# Reshaping a minibinder against ornithine aminotransferase

A cysteine sits on a helix of bacterial ornithine aminotransferase, amid a patch of leucines and isoleucines edged by charged side chains. This patch is the site for a 77-residue, three-helix minibinder.

Target sequence: MDVFNPGDHGSTFGGNPLAAAIGNAALDVIIDENLCEQAAVNGDDFMSKLRALSSPHIKEVRGKGLLIGVELHPSSGGARRFCKALAKEGLLAKETRDHVIRFAPPLVITPEEIDWAMSKIAKVLM

Starting binder: DLHIRRLVERFIFLLAPRVAHYLMYINPEPITREKIVEVVTEAVKEVAKKHPELSESDLKEIVEKTVNEVADFLDVN

A model of the two together, with the target as the first chain:
């Protein structure tokens, strides 16, 4: 139930049937047109806020719904150090291609949780 | 027909970030294409149980596109 809450800050999630749980309970909700629209709206909101940050490290923000990528300038020394700093603030992210930070927040993320994430991103990436 | 196409697109749109979230934050194993295929295939089996209107080709499309989208997102070959 709480497996995908971004506010849990690295808490251990439940057991072995998680892939089946992804398919079961969440998919009944996924068919709902409102959830699909809300995921698109929240993804756009997140990307809009990332772009507005005007970070000296951010080259480009890309995304499709809640699959978010933040490309950094190569001169910023790679994404790994930023991902480590974000993890210390409680926001988990993944480095790809050396210079990209990936976020995949849960489908039920709220605007308040996006703002929380932005406060941590601003602290680390400004 | 158009209804089925919209349904397929919605599944891909919502499954990809959900699978990516699991792989990034919960899965203790290395993220390989084989692992992505495993997780996506299992999730789509649950879709199939609840959506008999989706043909086998529709389900295959959901698997293939979701796997490709997650693999591209996570930089996995």
């Amino acid at each position: 139930m709480d497996v995908f809450n971004p506010g849990d800050h690295g808490s251990t999630f439940g057991g072995n049937p998680l892939a089946a749980a992804i398919g079961n309970a969440a998919l009944d909700v996924i068919i709902d047109e409102n959830l699909c629209e809300q995921a698109a709206v929240n993804g756009d909101d997140f990307m809009s806020k990332l772009r507005a940050l005007s970070s000296p490290h951010i080259k480009e923000v890309r995304g499709k719904g809640l699959l978010i990528g933040v490309e950094l300038h190569p001169s910023s020394g790679g994404a790994r150090r930023f991902c480590k700093a974000l993890a210390k603030e409680g926001l988990l992210a993944k480095e790809t291609r050396d210079h990209v930070i990936r976020f995949a927040p849960p489908l039920v993320i709220t605007p308040e949780e996006i703002d929380w994430a932005m406060s941590k991103i601003a602290k680390v990436l400004m | 027909d158009l209804h089925i196409r919209r349904l397929v697109e919605r599944f891909i749109f919502l499954l990809a970030p959900r699978v990516a979230h699991y792989l990034m934050y919960i899965n203790p194993e290395p993220i390989t294409r084989e692992k992505i295929v495993e997780v996506v295939t299992e999730a789509v089996k649950e879709v199939a149980k609840k959506h008999p209107e989706l043909s086998e080709s529709d389900l295959k499309e959901i698997v293939e596109k979701t796997v490709n989208e997650v693999a591209d997102f996570l930089d996995v070959n």

The binder's first helix lies across the target's Cys36 and Leu107, its second runs past Leu27, and its third reaches Lys64 and Arg102. Each design adds mutations to the best design so far and is compared with it. Mutated residues always belong to the binder, and the partners they touch to the target. All structures and outcomes here come from computer models, and none has been checked by experiment.

## p.Ala20Asn + p.Asp72Ala + p.Asp75Thr

The binder's Asp75 lies against the target's Thr96 and forms a salt bridge with Arg97. Asp72 grazes Arg97 and Arg102, while Ala20 brushes Leu67 and Ala104.

Predicted binding is greatly reduced, and no reliable pose emerges. Removing negative charge beside the target's arginines is a plausible cause.

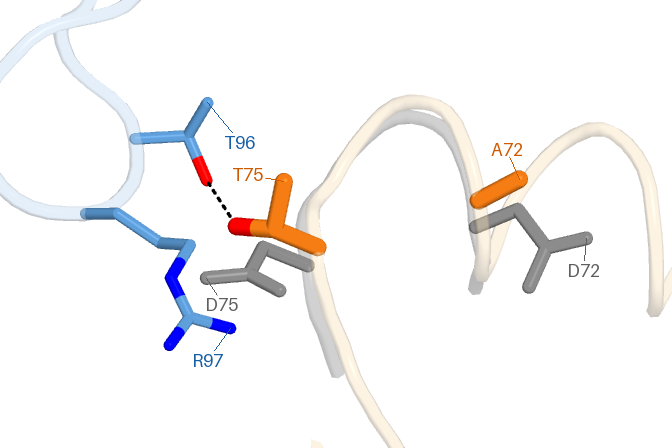
The p.Asp75Thr and p.Asp72Ala mutations near the target's Thr96 and Arg97, with old side chains gray, new ones orange and target residues blue. Only one of the repeated predictions is pictured each time, with dashes for its possible hydrogen bonds; a bond that most other predictions lack is treated as absent in the text.

## p.Arg18Gln + p.Met24Lys + p.His51Ser

Arg18 hydrogen-bonds to the backbone of the target's Ile22 and touches Ala26 and Leu107. Met24 rests on Lys94, Arg102 and Ala104, and His51 skims Ile31.

The combination is predicted to be strongly deleterious, leaving the binder's position uncertain. Lys24 may be repelled by the target's Lys94 and Arg102.

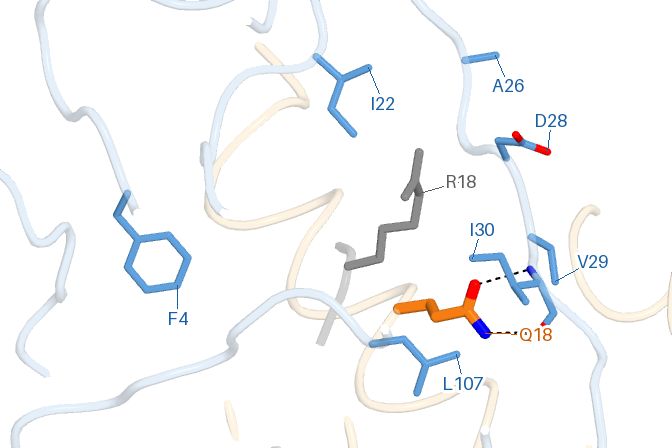
The p.Arg18Gln mutation with the target's Ile22, Ala26 and Leu107.

## p.Arg10Tyr + p.Phe11Ala + p.Ala16Ile

Arg10 pairs with the target's Glu33 and leans on Cys36. Phe11 covers Leu27 and Ile31, and Ala16 just reaches Leu67.

This design is inferior by the score. Tyr10 keeps both partners without the salt bridge, and Ala11 has no lasting contact. Ile16 settles on Leu67, apparently too little to offset those losses.

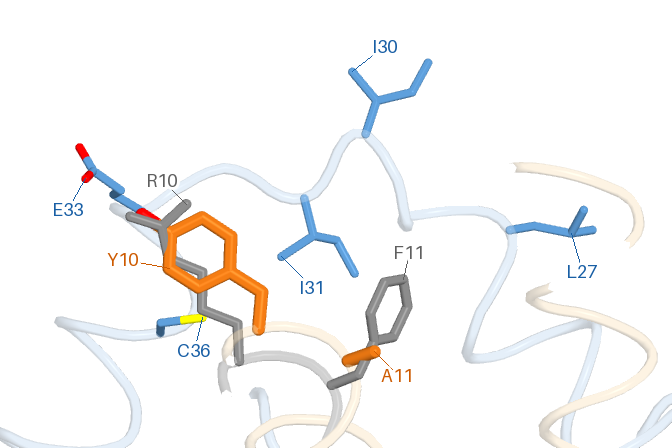
The p.Arg10Tyr and p.Phe11Ala mutations beside the target's Leu27, Ile31, Glu33 and Cys36.

## p.Phe11Ile + p.Leu14Ser + p.Phe73Met

Phe11 lies on the target's Leu27 and Ile31, and Leu14 on Ile30, Cys36 and Leu107. Phe73 contacts Leu67, Ile68, Arg102 and Ala104, with a backbone hydrogen bond to Arg102.

Predicted affinity falls steeply, and the model finds no convincing placement. Shrinking or reshaping these side chains probably strips away too much hydrophobic contact.

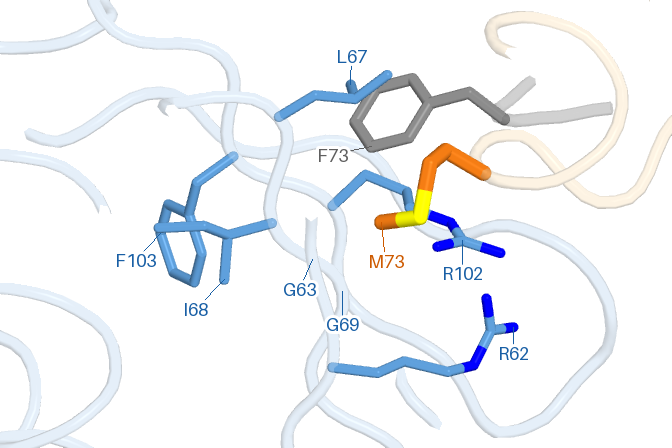
The p.Phe73Met mutation near the target's Leu67, Ile68 and Arg102.

## p.Pro17Leu + p.Tyr25Phe + p.Ala43Val

Pro17 sits on the target's Leu66, Leu67 and Leu107. Tyr25 touches Leu92 and Ala104, hydrogen-bonding to the Leu92 backbone. Ala43 lightly meets Ala19, Gly23 and Leu27.

The set is predicted to be neutral and is not kept. In a shifted pose, Leu17 adds Ala104, Val43 meets Ala19 and Ile22, and Phe25 touches Leu92 and Ala93 without the hydrogen bond. Gains and losses may cancel.

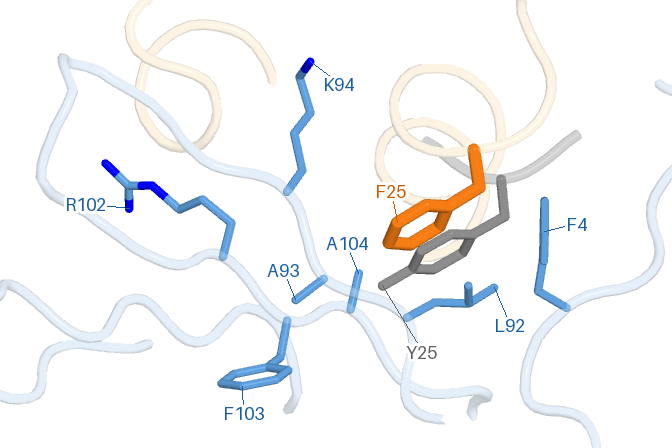
The p.Tyr25Phe mutation with the target's Leu92, Ala93 and Ala104.

## p.Phe13Met + p.Leu14Thr + p.Glu46Ser

Phe13 spans the target's Cys36, Ala40, Lys64 and Gly65. Next door, Leu14 touches Ile30, Cys36 and Leu107, while Glu46 meets Asn24.

Predicted binding is reduced. The binder shifts, Met13 and Thr14 retain only Cys36, and Ser46 loses touch. The replacements seem unable to cover the surface that a ring and a leucine fill.

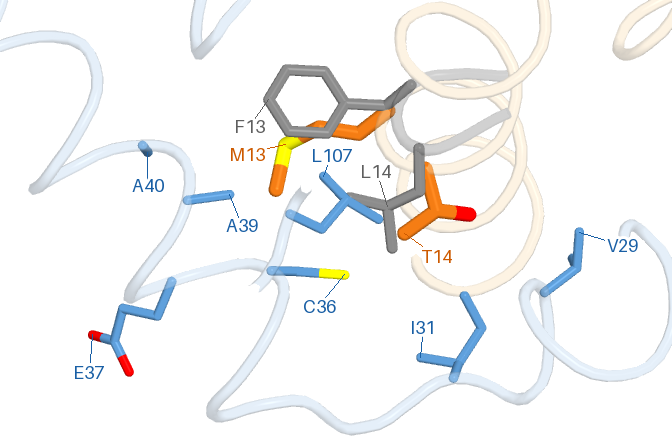
The p.Leu14Thr and p.Phe13Met mutations around the target's Cys36, Ala40 and Leu107.

## p.Phe11Ile + p.Leu14Glu + p.Phe73Leu

Phe11 and Leu14 cover the target's nonpolar surface around Leu27, Ile30 and Leu107. Phe73 lies between Leu67 and Arg102.

By the score the design is far inferior, with no dependable pose. Burying Glu14 against nonpolar residues should be costly, though losing the rings could also matter.

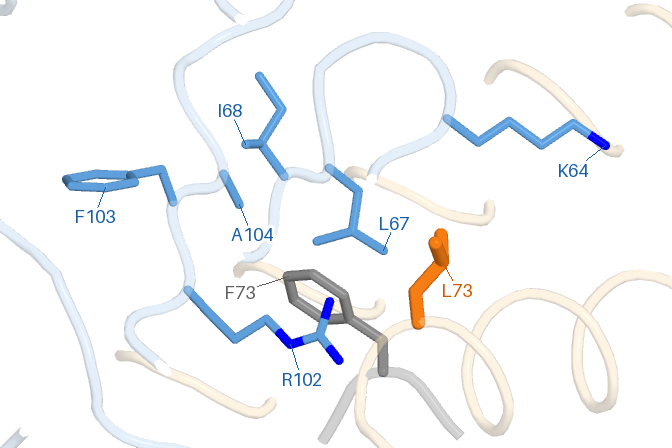
The p.Phe73Leu mutation beside the target's Leu67, Arg102 and Ala104.

## p.Leu14Tyr + p.Ile31Leu + p.Lys50Glu

Leu14 nestles against the target's Ile30, Cys36 and Leu107. The binder's Ile31 grazes Lys94, and Lys50 forms a salt bridge with Asp28.

Predicted affinity falls sharply, and the complex is too uncertain to interpret. Tyrosine may be too bulky here, and Glu50 would face a like charge.

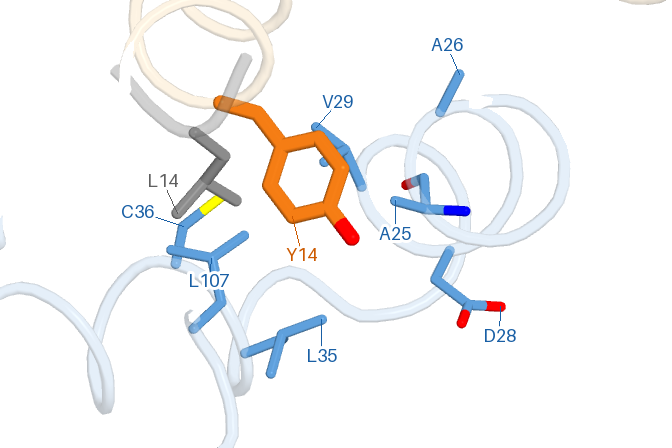
The p.Leu14Tyr mutation near the target's Leu35, Cys36 and Leu107.

## p.Tyr22Phe + p.Glu46Ala + p.Asp72Glu

Tyr22 touches the target's Leu18 and Ile22, Glu46 touches Asn24, and Asp72 skims Arg97 and Arg102.

Predicted binding is essentially unchanged, so the starting design stays. Phe22 has no persistent contact, Ala46 brushes Asp28, and Glu72 still grazes the arginines. The lost contacts appear to contribute little.

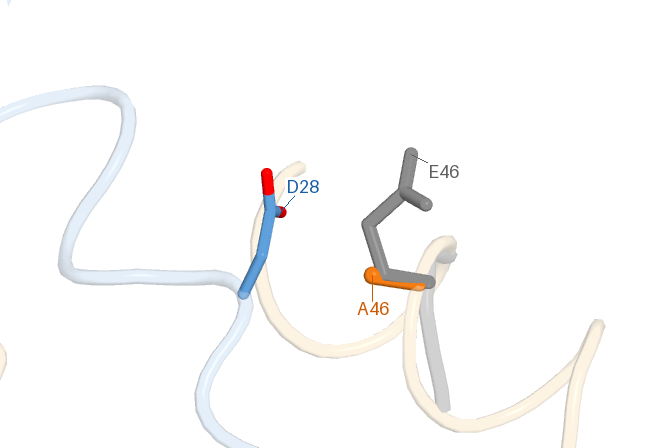
The p.Glu46Ala mutation near the target's Asp28, with the old binder laid onto the new pose.

## p.Leu15Lys + p.Glu69Gln + p.Leu74Phe

Leu15 has no regular partner. Glu69 forms a salt bridge with the target's Lys64 and touches Leu67, while Leu74 rests on Lys94.

These mutations are predicted to be highly deleterious, and no trustworthy pose results. Glutamine cannot supply the charge for the salt bridge, and Lys15 might disturb the binder's own packing.

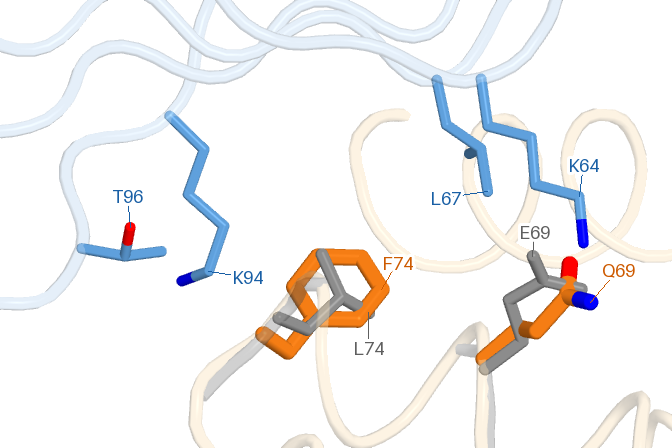
The p.Glu69Gln and p.Leu74Phe mutations by the target's Lys64 and Lys94, with the variant laid onto the earlier design's pose.

## p.Phe13Met + p.Glu46Met + p.Phe73Tyr

Phe13 reaches from the target's Cys36 to Gly65, Glu46 meets Asn24, and Phe73 sits against Leu67, Ile68, Arg102 and Ala104.

Predicted binding is much reduced, with the binding mode unresolved. Position 73 may need phenylalanine's exact shape, although Met13 could share the blame.

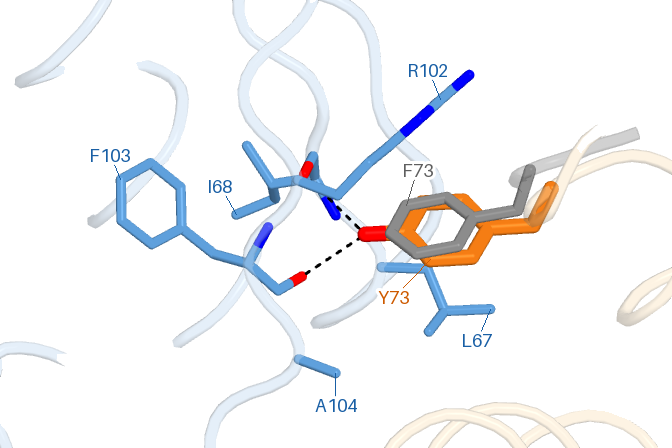
The p.Phe73Tyr mutation with the target's Leu67, Ile68 and Arg102.

## p.Leu7Ile + p.Leu14Asn + p.Leu15Arg

Leu7 touches the target's Ile31, and Leu14 contacts Ile30, Cys36 and Leu107. Leu15 makes no consistent contact.

There is a large fall in predicted affinity, and the model cannot place the binder with confidence. Asparagine is near leucine's size but polar, probably a poor match for this greasy spot.

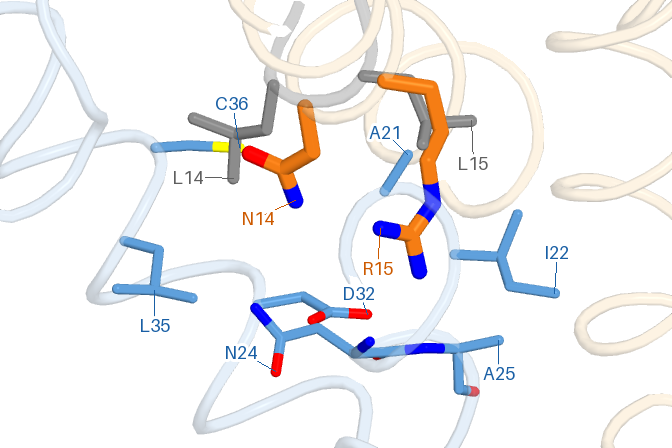
The p.Leu14Asn and p.Leu15Arg mutations near the target's Ile22, Leu35 and Cys36.

## p.Arg18Ala + p.Lys50Arg + p.His51Arg

Arg18 lies along the target's Ile22, Ala26 and Leu107, hydrogen-bonding to the Ile22 backbone. Lys50 pairs with Asp28, and His51 brushes Ile31.

The trio is predicted to be beneficial and becomes the best design so far. Ala18 keeps only Leu107. Arg50 preserves the salt bridge and adds Leu27, Arg51 lies on Ile31, and the binder's Phe11 gains Ile30. The added nonpolar contact may outweigh the lost hydrogen bond, but no single mutation can be credited.

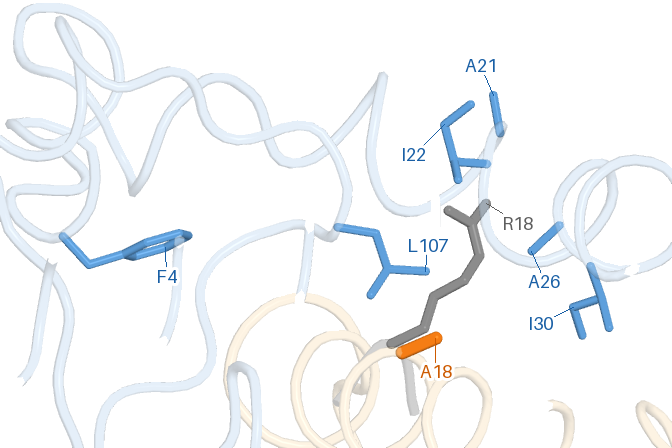
The p.Arg18Ala mutation beside the target's Ile22, Ala26 and Leu107.

## p.Phe13Tyr + p.Pro17Ala + p.Leu74Arg

Phe13 covers the target's Cys36, Ala40, Lys64 and Gly65. Pro17 contacts Leu66, Leu67 and Leu107, and Leu74 meets Lys94.

This design is markedly inferior by the score. The pose moves: Tyr13 keeps only Lys64, Ala17 scarcely reaches the leucines, and Arg74 merely grazes Thr96 and Arg102. The binder's Asp75 also loses Thr96 and Arg97. An underfilled leucine patch and a positive charge in a basic region are likely contributors.

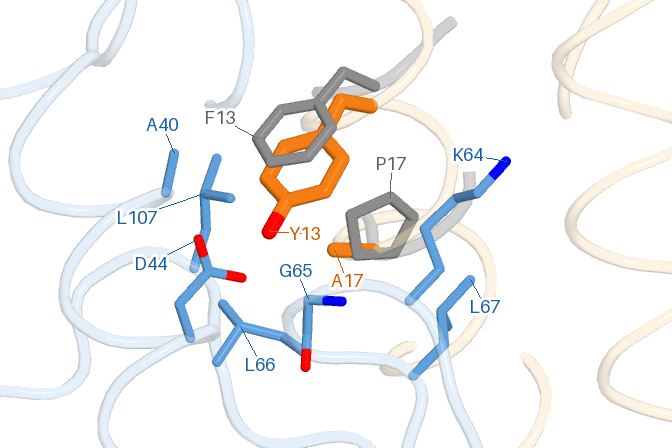
The p.Phe13Tyr and p.Pro17Ala mutations with the target's Lys64, Leu66, Leu67 and Leu107.

## p.Phe13Asp + p.His21Asn + p.Ala43Tyr

Phe13 lies across the target's Cys36, Ala40, Lys64 and Gly65. His21 touches Ala104 and Pro106 and hydrogen-bonds to the Ala104 backbone. Ala43 skims Leu27.

Predicted affinity falls. Asp13 forms a salt bridge with Lys64 but gives up the rest, Asn21 keeps the hydrogen bond without Pro106, and Tyr43 finds Ile22. A charge pair seems a poor trade for broad ring contact.

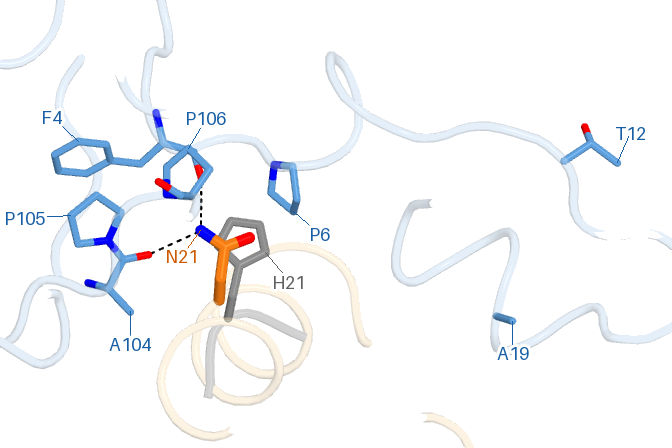
The p.His21Asn mutation near the target's Ala104, Pro105 and Pro106.

## p.Pro17Ile + p.Asn27Asp + p.Ala43Leu

Pro17 rests on the target's Leu66, Leu67 and Leu107. Asn27 has no stable partner, and Ala43 just reaches Leu27.

Predicted binding is improved, and all three mutations are carried forward. Ile17 meets the same leucines, while Asp27 and Leu43 make no sustained contact. The binder's Phe13 gains Ala39, and Met24 gains Ala104. Isoleucine may fill the patch better and allow a more regular helix, though its effect is not isolated.

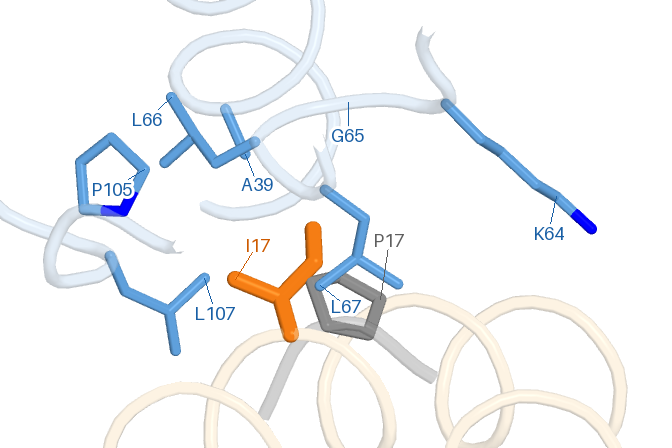
The p.Pro17Ile mutation against the target's Leu66, Leu67 and Leu107.

## p.Asp1Asn + p.Ala16Ser + p.Val37Thr

Asp1 and Val37 have no lasting contact with the target, and Ala16 grazes its Leu67.

The mutations are predicted to be neutral and are left behind. The contacts stay the same, suggesting that these positions tolerate mild changes.

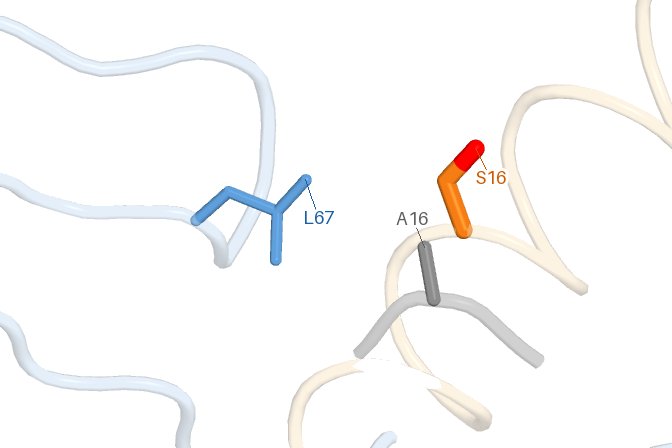
The p.Ala16Ser mutation beside the target's Leu67.

## p.Ile17Val + p.Arg50Lys + p.Arg51His

Ile17 contacts the target's Leu66, Leu67 and Leu107. In the best design so far, Arg50 touches Leu27 and Arg51 has no steady partner.

By the score, this design is inferior. Val17 keeps the leucines, Lys50 loses Leu27, and His51 brushes Ile30 and Ile31. Valine may fit less snugly, but the two reversions could also be responsible.

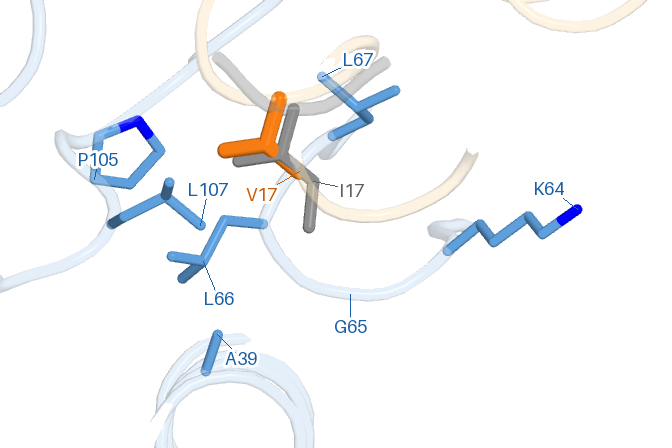
The p.Ile17Val mutation with the target's Leu66, Leu67 and Leu107.

## p.Leu7Ile + p.Val39Leu + p.Arg50Tyr

Neither Leu7 nor Val39 now touches the target consistently, while Arg50 leans on its Leu27.

Predicted affinity holds about level, and the mutations are not adopted. Ile7 and Tyr50 lack steady partners, but Leu39 reaches Leu18, and the binder's Leu14 and Leu43 gain Val29 and Ile22. Either these compensate or the Leu27 contact matters little.

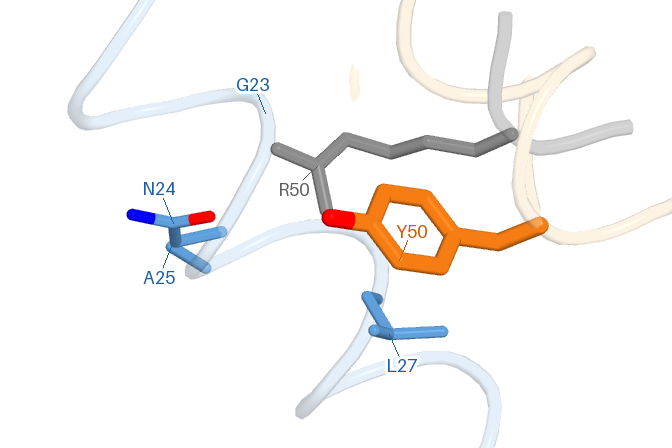
The p.Arg50Tyr mutation near the target's Asn24 and Leu27.

## What the target wants

The best design overall carries p.Pro17Ile + p.Arg18Ala + p.Asn27Asp + p.Ala43Leu + p.Lys50Arg + p.His51Arg. It is far superior to the start by the score, and its interface is modelled with confidence.

Final binder: DLHIRRLVERFIFLLAIAVAHYLMYIDPEPITREKIVEVVTELVKEVAKRRPELSESDLKEIVEKTVNEVADFLDVN

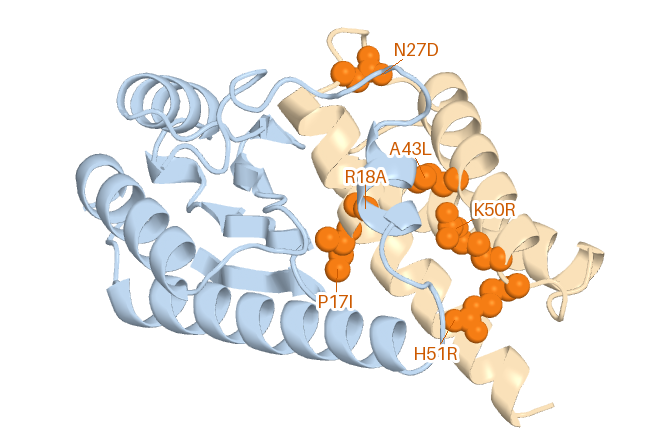
The final complex, with the target pale blue, the binder pale orange and side chains that differ from the start as orange spheres.

Because mutations come in groups, these preferences are inferences. The predictions favor a hydrophobic core on the binder's first helix: Phe13 over the target's Cys36 and Ala40, Leu14 against Cys36 and Leu107, and a sizeable aliphatic residue, preferably isoleucine, at position 17 on Leu66, Leu67 and Leu107. The third helix adds Phe73 between the target's Leu67 and Arg102. Every design that replaces Phe13, Leu14 or Phe73 has lower predicted binding.

Around this core, the favored design uses His21 and Tyr25 to hydrogen-bond to the target's backbone at Ala104 and Leu92, and lays Met24 and Leu74 against its Lys94. Charges are complementary, with the binder's Arg6 and Arg10 facing Glu33, Glu69 facing Lys64, and Asp75 facing Arg97. Position 50 accepts arginine or tyrosine.

The predictions argue against small or polar residues in the core, even an added hydroxyl on either phenylalanine. They also disfavor removing the acids that face the target's basic residues, or bringing positive charge up to its Lys94 and Arg102.